An exposed isoleucine, set on a helix between two loop-rich patches, marks this site on ribosome maturation factor RimP from Bacteroidota.

The target sequence is: MIDKNKIEQIINEYITERDMFLVSLKVSTANRITVLADTMKGITIDECAELHRFLEKQLDRNIEDFELQVSSPGLDSPFRVIQQYYRNEGNMIELTDINGEKFAGKLKNVSDGGFELETVIKNRDKTSPVEELSFNYDQVKTAKTVLTINKQ

The starting design, a 94-residue helical minibinder, is: SEELEEEILREFDSRFRHIVSVFDEMGPRPFSPQSFANHFLISVVRYVEENGLDVNSPEVRRALRKLLDSAEDYLEDEDLRSFVRELRRRLFGE

Structure prediction before any mutation:
């Protein structure tokens, strides 16, 4: 059985001083290794291939066989790590809080403690057509980017 | 303009073919259809932003549709064809 902690350590050493961060690492009981990684500018397929080749060299198939995938997270998949919030500062996101309430707005002022969401909230007086809401990360059930490509 | 659309199509085709070549080089399928589609979309968004274009403009959208139509004609590998279908679904709801 391949040790997930060993793989994570190898990845963390690889990404040190690179503009790259680990989004997800999964190791199945069948030794299927799935690595999701990203960069602040958006990981390229070449960067994924480079990390893939590096990991292949670090893992010895003569000891244990495995299947390895390295890819970006999906554009429409929920955020898993704080770096995804930083990467998407200024972009439109969809958010569901822990109470199940849904919000959409521009991600602003990302910090280690939380972020703000600039949104248009319907209200009767319309005195503030654009409002800024503050969230800490514990209040968020899911958050993801809004894919804005129009089907027209 | 048709001239702008053709330039955009050439760029998207080049980026698409590069991604296909990386898939071909890596041996056992390290990418799902969703991952392949995601990588291409990231590349498209970067190109659009770097060149001051609008991803929703008629020129960009027509270039993307022409690219996907062309790819369906020349790609024979079922996994790669699945990537094109995923892209079409994501971009056009088809």
């Amino acid at each position: 059985m391949i040790d997930k902690n060993k793989i994570e350590q190898i990845i963390n050493e690889y990404i040190t001083e690179r503009d790259m961060f680990l989004v997800s690492l999964k190791v199945s009981t069948a030794n299927r290794i799935t690595v999701l990684a990203d960069t602040m500018k958006g990981i390229t397929i070449d960067e994924c291939a480079e990390l893939h080749r590096f990991l292949e060299k670090q893992l010895d198939r003569n000891i244990e066989d495995f299947e390895l995938q390295v890819s970006s997270p999906g554009l429409d998949s929920p955020f898993r790590v704080i770096q995804q919030y930083y990467r998407n500062e200024g972009n439109m996101i969809e958010l569901t809080d822990i109470n199940g309430e849904k919000f959409a707005g521009k991600l602003k002022n990302v910090s280690d403690g939380g972020f703000e969401l600039e949104t248009v909230i319907k209200n009767r007086d319309k005195t503030s057509p654009v409002e800024e809401l503050s969230f800490n990360y514990d209040q968020v059930k899911t958050a993801k980017t809004v894919l804005t490509i129009n089907k027209q | 303009s048709e001239e702008l659309e053709e330039e955009i199509l050439r760029e998207f085709d080049s980026r698409f073919r590069h991604i296909v070549s990386v898939f071909d080089e890596m041996g056992p399928r390290p990418f799902s259809p969703q991952s392949f589609a995601n990588h291409f979309l990231i590349s498209v968004v970067r190109y659009v932003e770097e060149n001051g274009l609008d991803v929703n403009s008629p020129e960009v959208r027509r270039a993307l549709r022409k690219l996907l139509d062309s790819a369906e004609d020349y790609l024979e590998d079922e996994d790669l064809r699945s990537f094109v279908r995923e892209l079409r679904r994501r971009l056009f709801g088809e």

Every structure and outcome here is a computer prediction of how the two chains bind, not a measurement.

At the start, binder residues Ile19, Val22, Phe23, Phe31 and His39 surround that isoleucine, target Ile45. The binder's first helix also runs past target Asp46, Ala49, His52 and Arg53, its second covers target Leu75, and its later segments meet the target's C-terminal tail.

## Ile42→Asn

Ile42, on binder helix 2, rests against target Leu75. With asparagine there, predicted binding is essentially unchanged, and the starting design remains the current lead. Asn42 still meets Leu75, so this contact apparently tolerates a polar side chain of similar size.

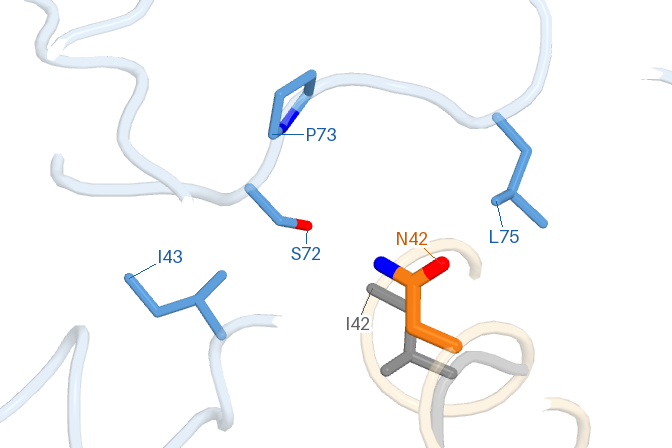
Ile42→Asn, with the old side chain gray, the new one orange, and target Ile43, Ser72, Pro73 and Leu75 blue. Here and below, any dashes link polar atoms that lie close in one sampled model; the discussion ignores those that don't recur across predictions.

## Phe31→Tyr

Binder loop residue Phe31 lies against target Ile45 and Cys48. Adding a hydroxyl brings neither a predicted gain nor a loss, and the change is dropped. The ring moves to target Gln69, Val70 and Ser71 and hydrogen-bonds to the Val70 backbone, probably trading one set of contacts for another of equal worth.

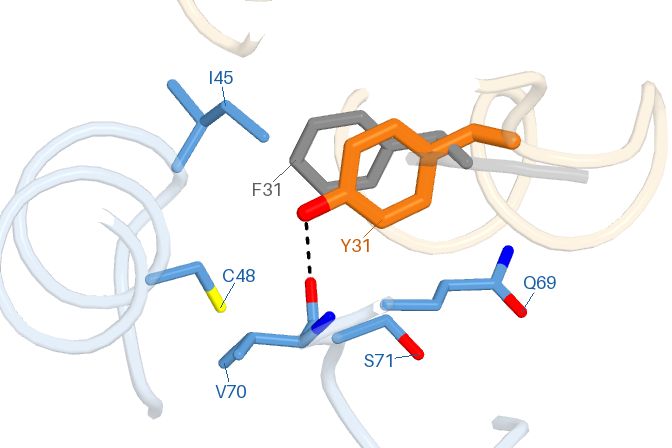
Phe31→Tyr with target Ile45, Cys48 and Gln69 to Ser71.

## His39→Leu

His39, on binder helix 2, touches target Ile45 and Cys48 and hydrogen-bonds to the Ile45 backbone. Leucine is predicted to stabilize the complex, and this mutant becomes the current lead. Leu39 keeps both neighbours without the hydrogen bond, while binder Arg46 picks up target Lys41 and binder Phe31 leaves Cys48. An aliphatic side chain likely suits this greasy patch better than a polar ring that must shed water.

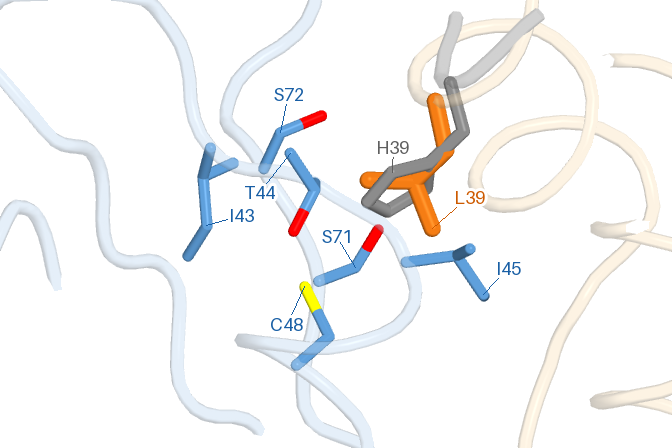
His39→Leu beside target Ile43, Ile45 and Cys48.

## Ser35→Tyr

Ser35, also on binder helix 2, hydrogen-bonds to target Ser71. The tyrosine mutant is expected to be a weaker binder and is set aside. Tyr35 reaches target Thr34, Leu36, Gln69 and Ser71, bonding to the last through its backbone. Fitting so large a ring may cost more than these contacts return.

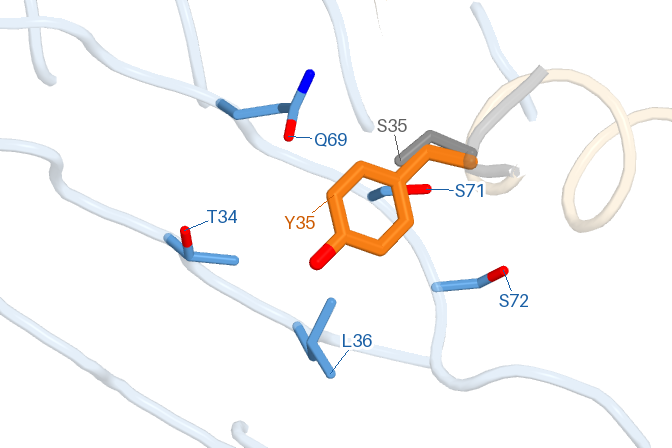
Ser35→Tyr with target Thr34, Leu36, Gln69 and Ser71.

## Arg90→Gln

Arg90, on binder helix 4, only grazes target Leu75, Asp76 and Ile149. Glutamine leaves the prediction about level, so the current lead stands. It brushes target Asn150 and Lys151 just as lightly, suggesting a peripheral position.

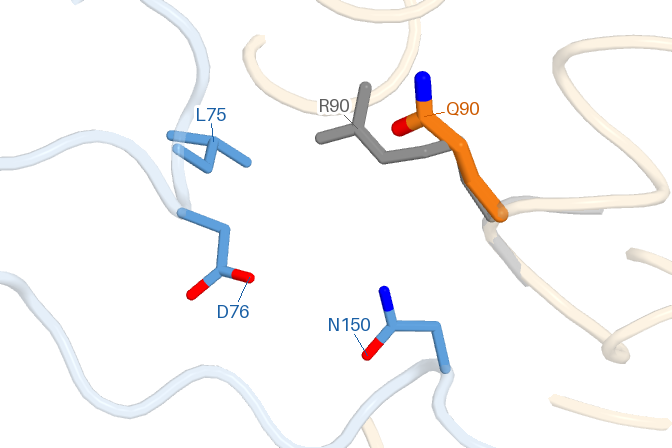
Arg90→Gln near target Leu75, Asp76 and Asn150.

## Arg61→Met

In the current lead, Arg61 of helix 3 makes only glancing contact with target Ile149 and Lys151. Methionine is predicted to be neutral and is not kept. It finds no lasting partner, but there was probably little to lose.

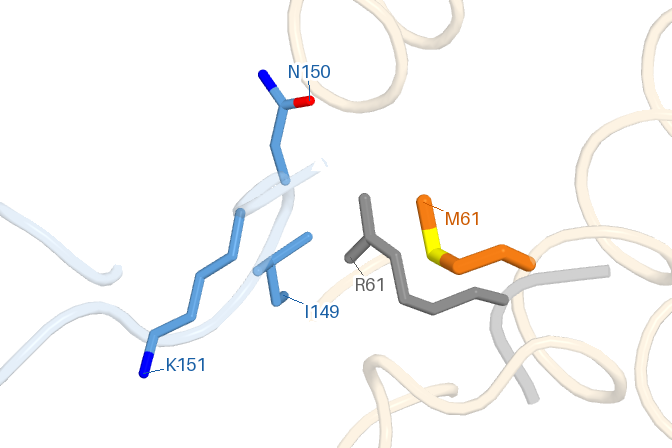
Arg61→Met near target Ile149, Asn150 and Lys151.

## Met26→Ser

Met26, on binder helix 1, lies across target Ala49 and His52. Shortening it to serine gives a predicted loss, so methionine stays. Ser26 makes no stable contact and seems too short to cover the target helix. New packing by binder Phe31 and Phe36 does not make up the difference.

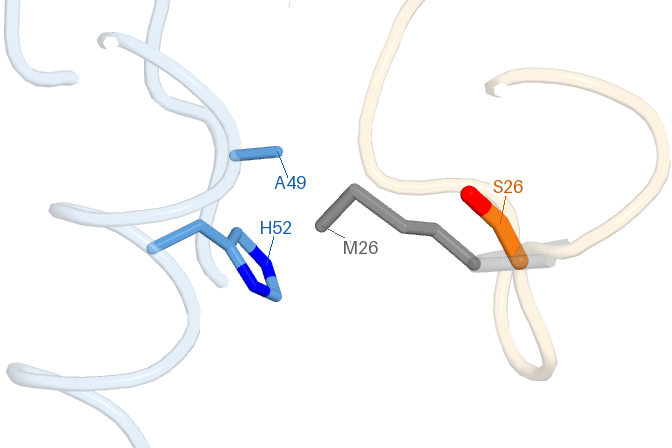
Met26→Ser opposite target Ala49 and His52.

## Pro30→Ala/Val45→Ile

Binder loop residue Pro30 skims target His52 and Leu68 to Val70, while Val45 on binder helix 2 just reaches target Leu75. Together the changes bring a predicted gain, and both pass into the current lead. Ala30 settles against His52, the binder's new Ile45 has no consistent contact, and binder Glu25 forms a salt bridge with target Arg53. Removing proline may let the loop sit closer, but neither change is tested alone.

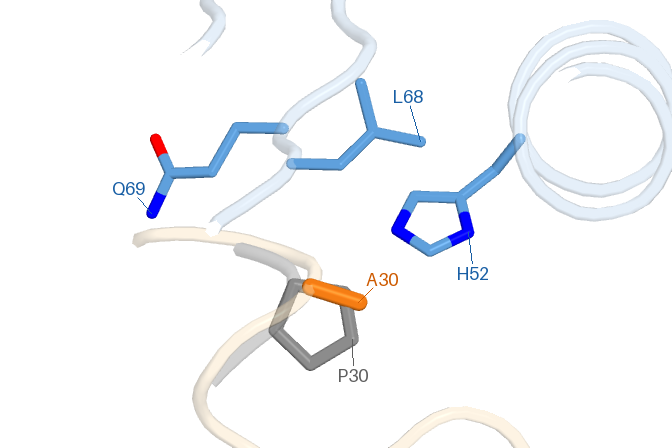
Pro30→Ala with target His52, Leu68 and Gln69.

## Met26→Asp

Binder Met26 now spans target Ala49, His52 and Arg53. Aspartate is predicted to destabilize the complex severely and is rejected. Asp26 forms a salt bridge with Arg53 but gives up the packing. As with serine, the likely problem is lost nonpolar cover, here perhaps compounded by a partly buried charge.

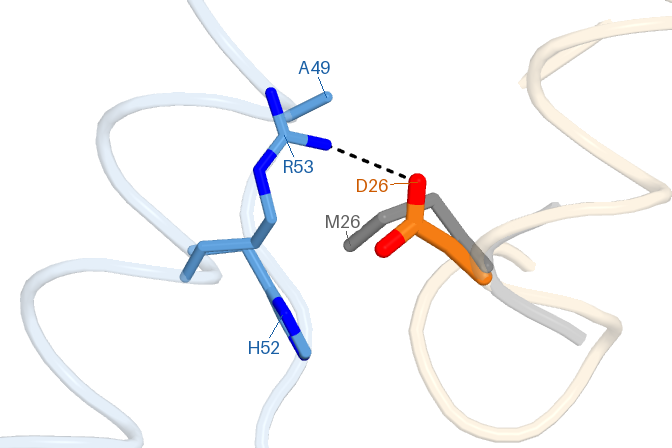
Met26→Asp opposite target Ala49, His52 and Arg53.

## His18→Leu

His18, on binder helix 1, leans on target Asp46 and hydrogen-bonds to it. The result is a predicted loss, and histidine is retained. Leu18 hardly reaches the aspartate and cannot donate a hydrogen bond, which probably explains why the swap that helps at binder position 39 hurts opposite a carboxylate.

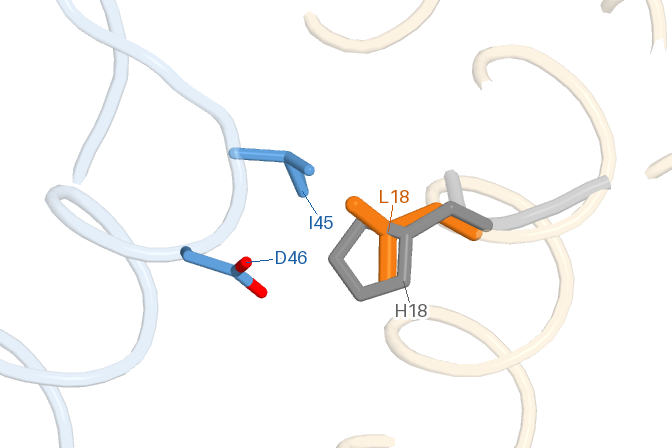
His18→Leu beside target Ile45 and Asp46.

## Val55→Ile

Binder loop residue Val55 sits against Thr148 and Ile149 of the target's tail. Predicted binding hardly moves, and valine stays. Though larger, Ile55 keeps only a faint contact with Thr148, so this packing seems to contribute little.

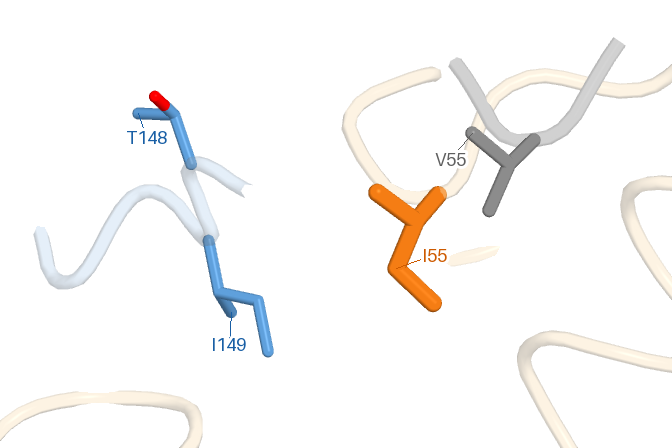
Val55→Ile with target Thr148 and Ile149.

## Leu91→Ile

Leu91, on binder helix 4, contacts target Ile149. The mutant is expected to bind about as well, leaving the current lead in place. Ile91 keeps the contact, and binder Arg61 shifts its hydrogen bond from the backbone of target Asn150 to that of Ile149. Either isomer appears to supply enough nonpolar surface.

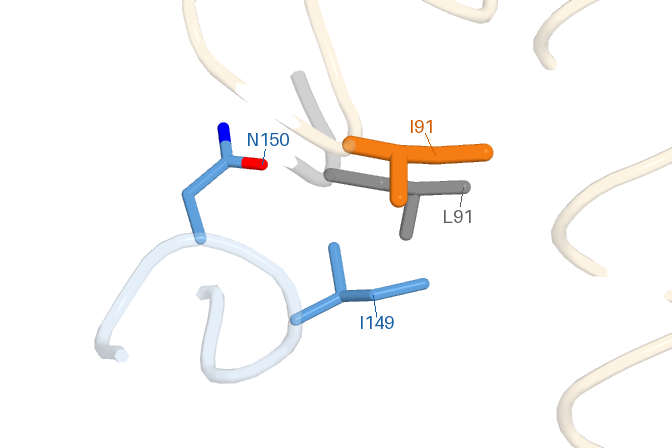
Leu91→Ile beside target Ile149 and Asn150.

## Leu39→Trp/Val55→His

Binder Leu39 nestles among target Ile43, Ile45 and Cys48, and binder Val55 meets target Thr148 and Ile149. The pair is predicted to destabilize the complex and is discarded. Trp39 touches target Thr44, Ile45 and Cys48 and hydrogen-bonds to the Ile43 backbone, while His55 keeps only Ile149. Some contacts appear elsewhere, but binder Ile42 leaves target Gly42 and binder Asn56 loses its bond to Thr148. The indole may be too bulky, although histidine could share the blame.

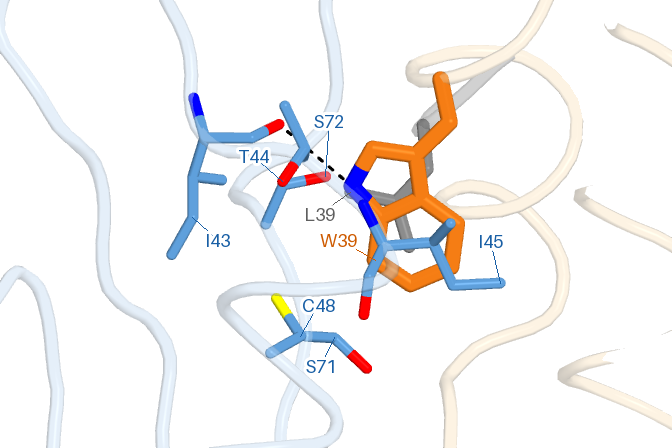
Leu39→Trp with target Ile43, Thr44, Ile45 and Cys48.

## Arg61→Gln

In the current lead, Arg61 hydrogen-bonds to the backbone of target Asn150. Glutamine makes no appreciable difference to the prediction and is not adopted. It lets go of the target, while the backbone of binder Arg29 gains a bond to target Gln69. The bond to the tail is presumably either minor or compensated.

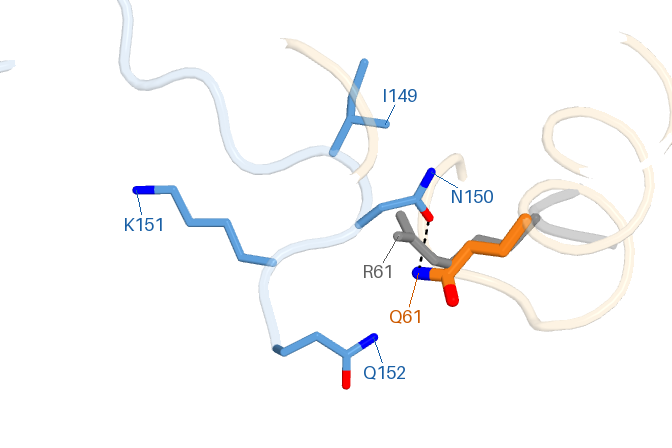
Arg61→Gln near target Ile149 to Gln152.

## Arg61→Lys/Gly93→Asp

Binder Arg61 holds the backbone of target Asn150, and Gly93, near the binder's end, scarcely meets target Lys151. This mutant is predicted to tie with the current lead, which stays. Lys61 preserves the hydrogen bond, Asp93 lies against Lys151, and binder Arg29 and Asn38 gain contacts with target Gln69 and Gly74, respectively. Opposite charges at two chain ends may be too solvated to add much.

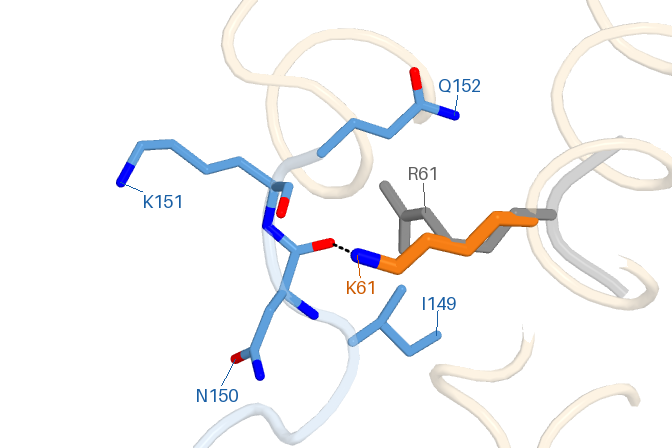
Arg61→Lys near target Ile149 to Gln152.

## Ser35→His

Binder Ser35 still hydrogen-bonds to target Ser71. With histidine, expected binding is much the same, and the change is not carried forward. His35 replaces the bond with packing against target Gln69 and Ser71. Unlike tyrosine, it stops short of target Thr34 and Leu36, so the smaller ring may be easier to accommodate.

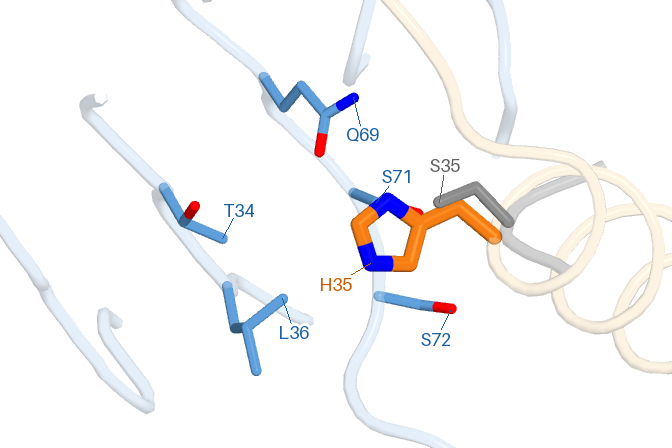
Ser35→His with target Thr34, Leu36, Gln69 and Ser71.

## Phe36→Leu

Phe36, on binder helix 2, presses on target Ile45. The leucine mutant is expected to be a stronger binder and becomes the current lead. Leu36 only grazes that isoleucine, binder Ser35 loses its bond to target Ser71, and binder Asn56 gains packing against target Asn150. These contacts do not readily explain the gain; perhaps a smaller side chain lets the helices seat better.

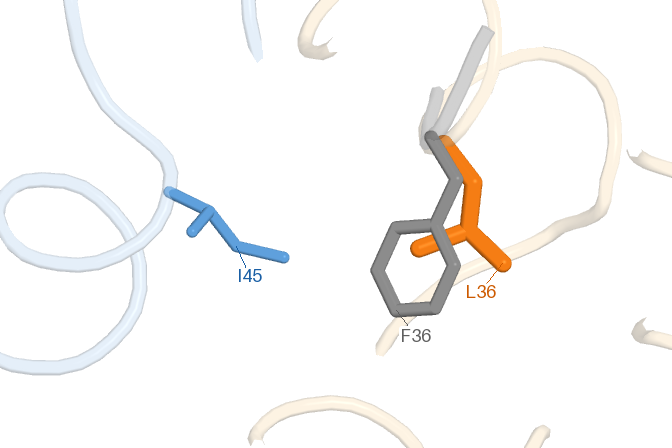
Phe36→Leu beside target Ile45.

## What RimP asks of a binder

The best design overall carries Pro30→Ala/Phe36→Leu/His39→Leu/Val45→Ile. It shows a large predicted gain over the start, with a confidently modelled interface.

Its sequence is: SEELEEEILREFDSRFRHIVSVFDEMGPRAFSPQSLANLFLISVIRYVEENGLDVNSPEVRRALRKLLDSAEDYLEDEDLRSFVRELRRRLFGE

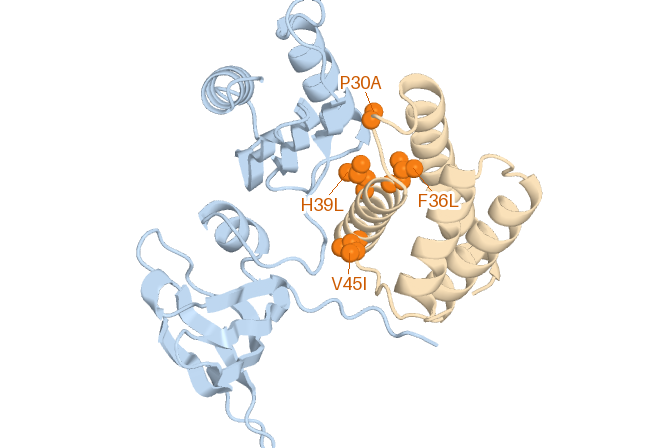
The final complex, with the target pale blue, the binder pale orange and the side chains that differ from the start as orange spheres.

The predictions favor a nonpolar collar around target Ile45, built from binder Ile19, Val22, Phe31 and Leu39, with leucine also preferred to phenylalanine at 36. Along the same target helix, they favor a long nonpolar side chain at binder position 26 and a hydrogen-bonding one at 18, facing target Asp46. Binder Ala30 and Ile45 are favored as a pair.

The final model also has binder Glu25 and Arg29 in salt bridges with target Arg53 and Glu67, and binder Asn56 bonded to the backbone of the target's tail, though none of these is varied. Binder positions 42, 55, 61, 90 and 91 tolerate the single changes tried without benefiting. What the predictions disfavor in the binder is a short polar or acidic residue at 26, leucine at 18, tyrosine at 35, and tryptophan at 39 together with histidine at 55.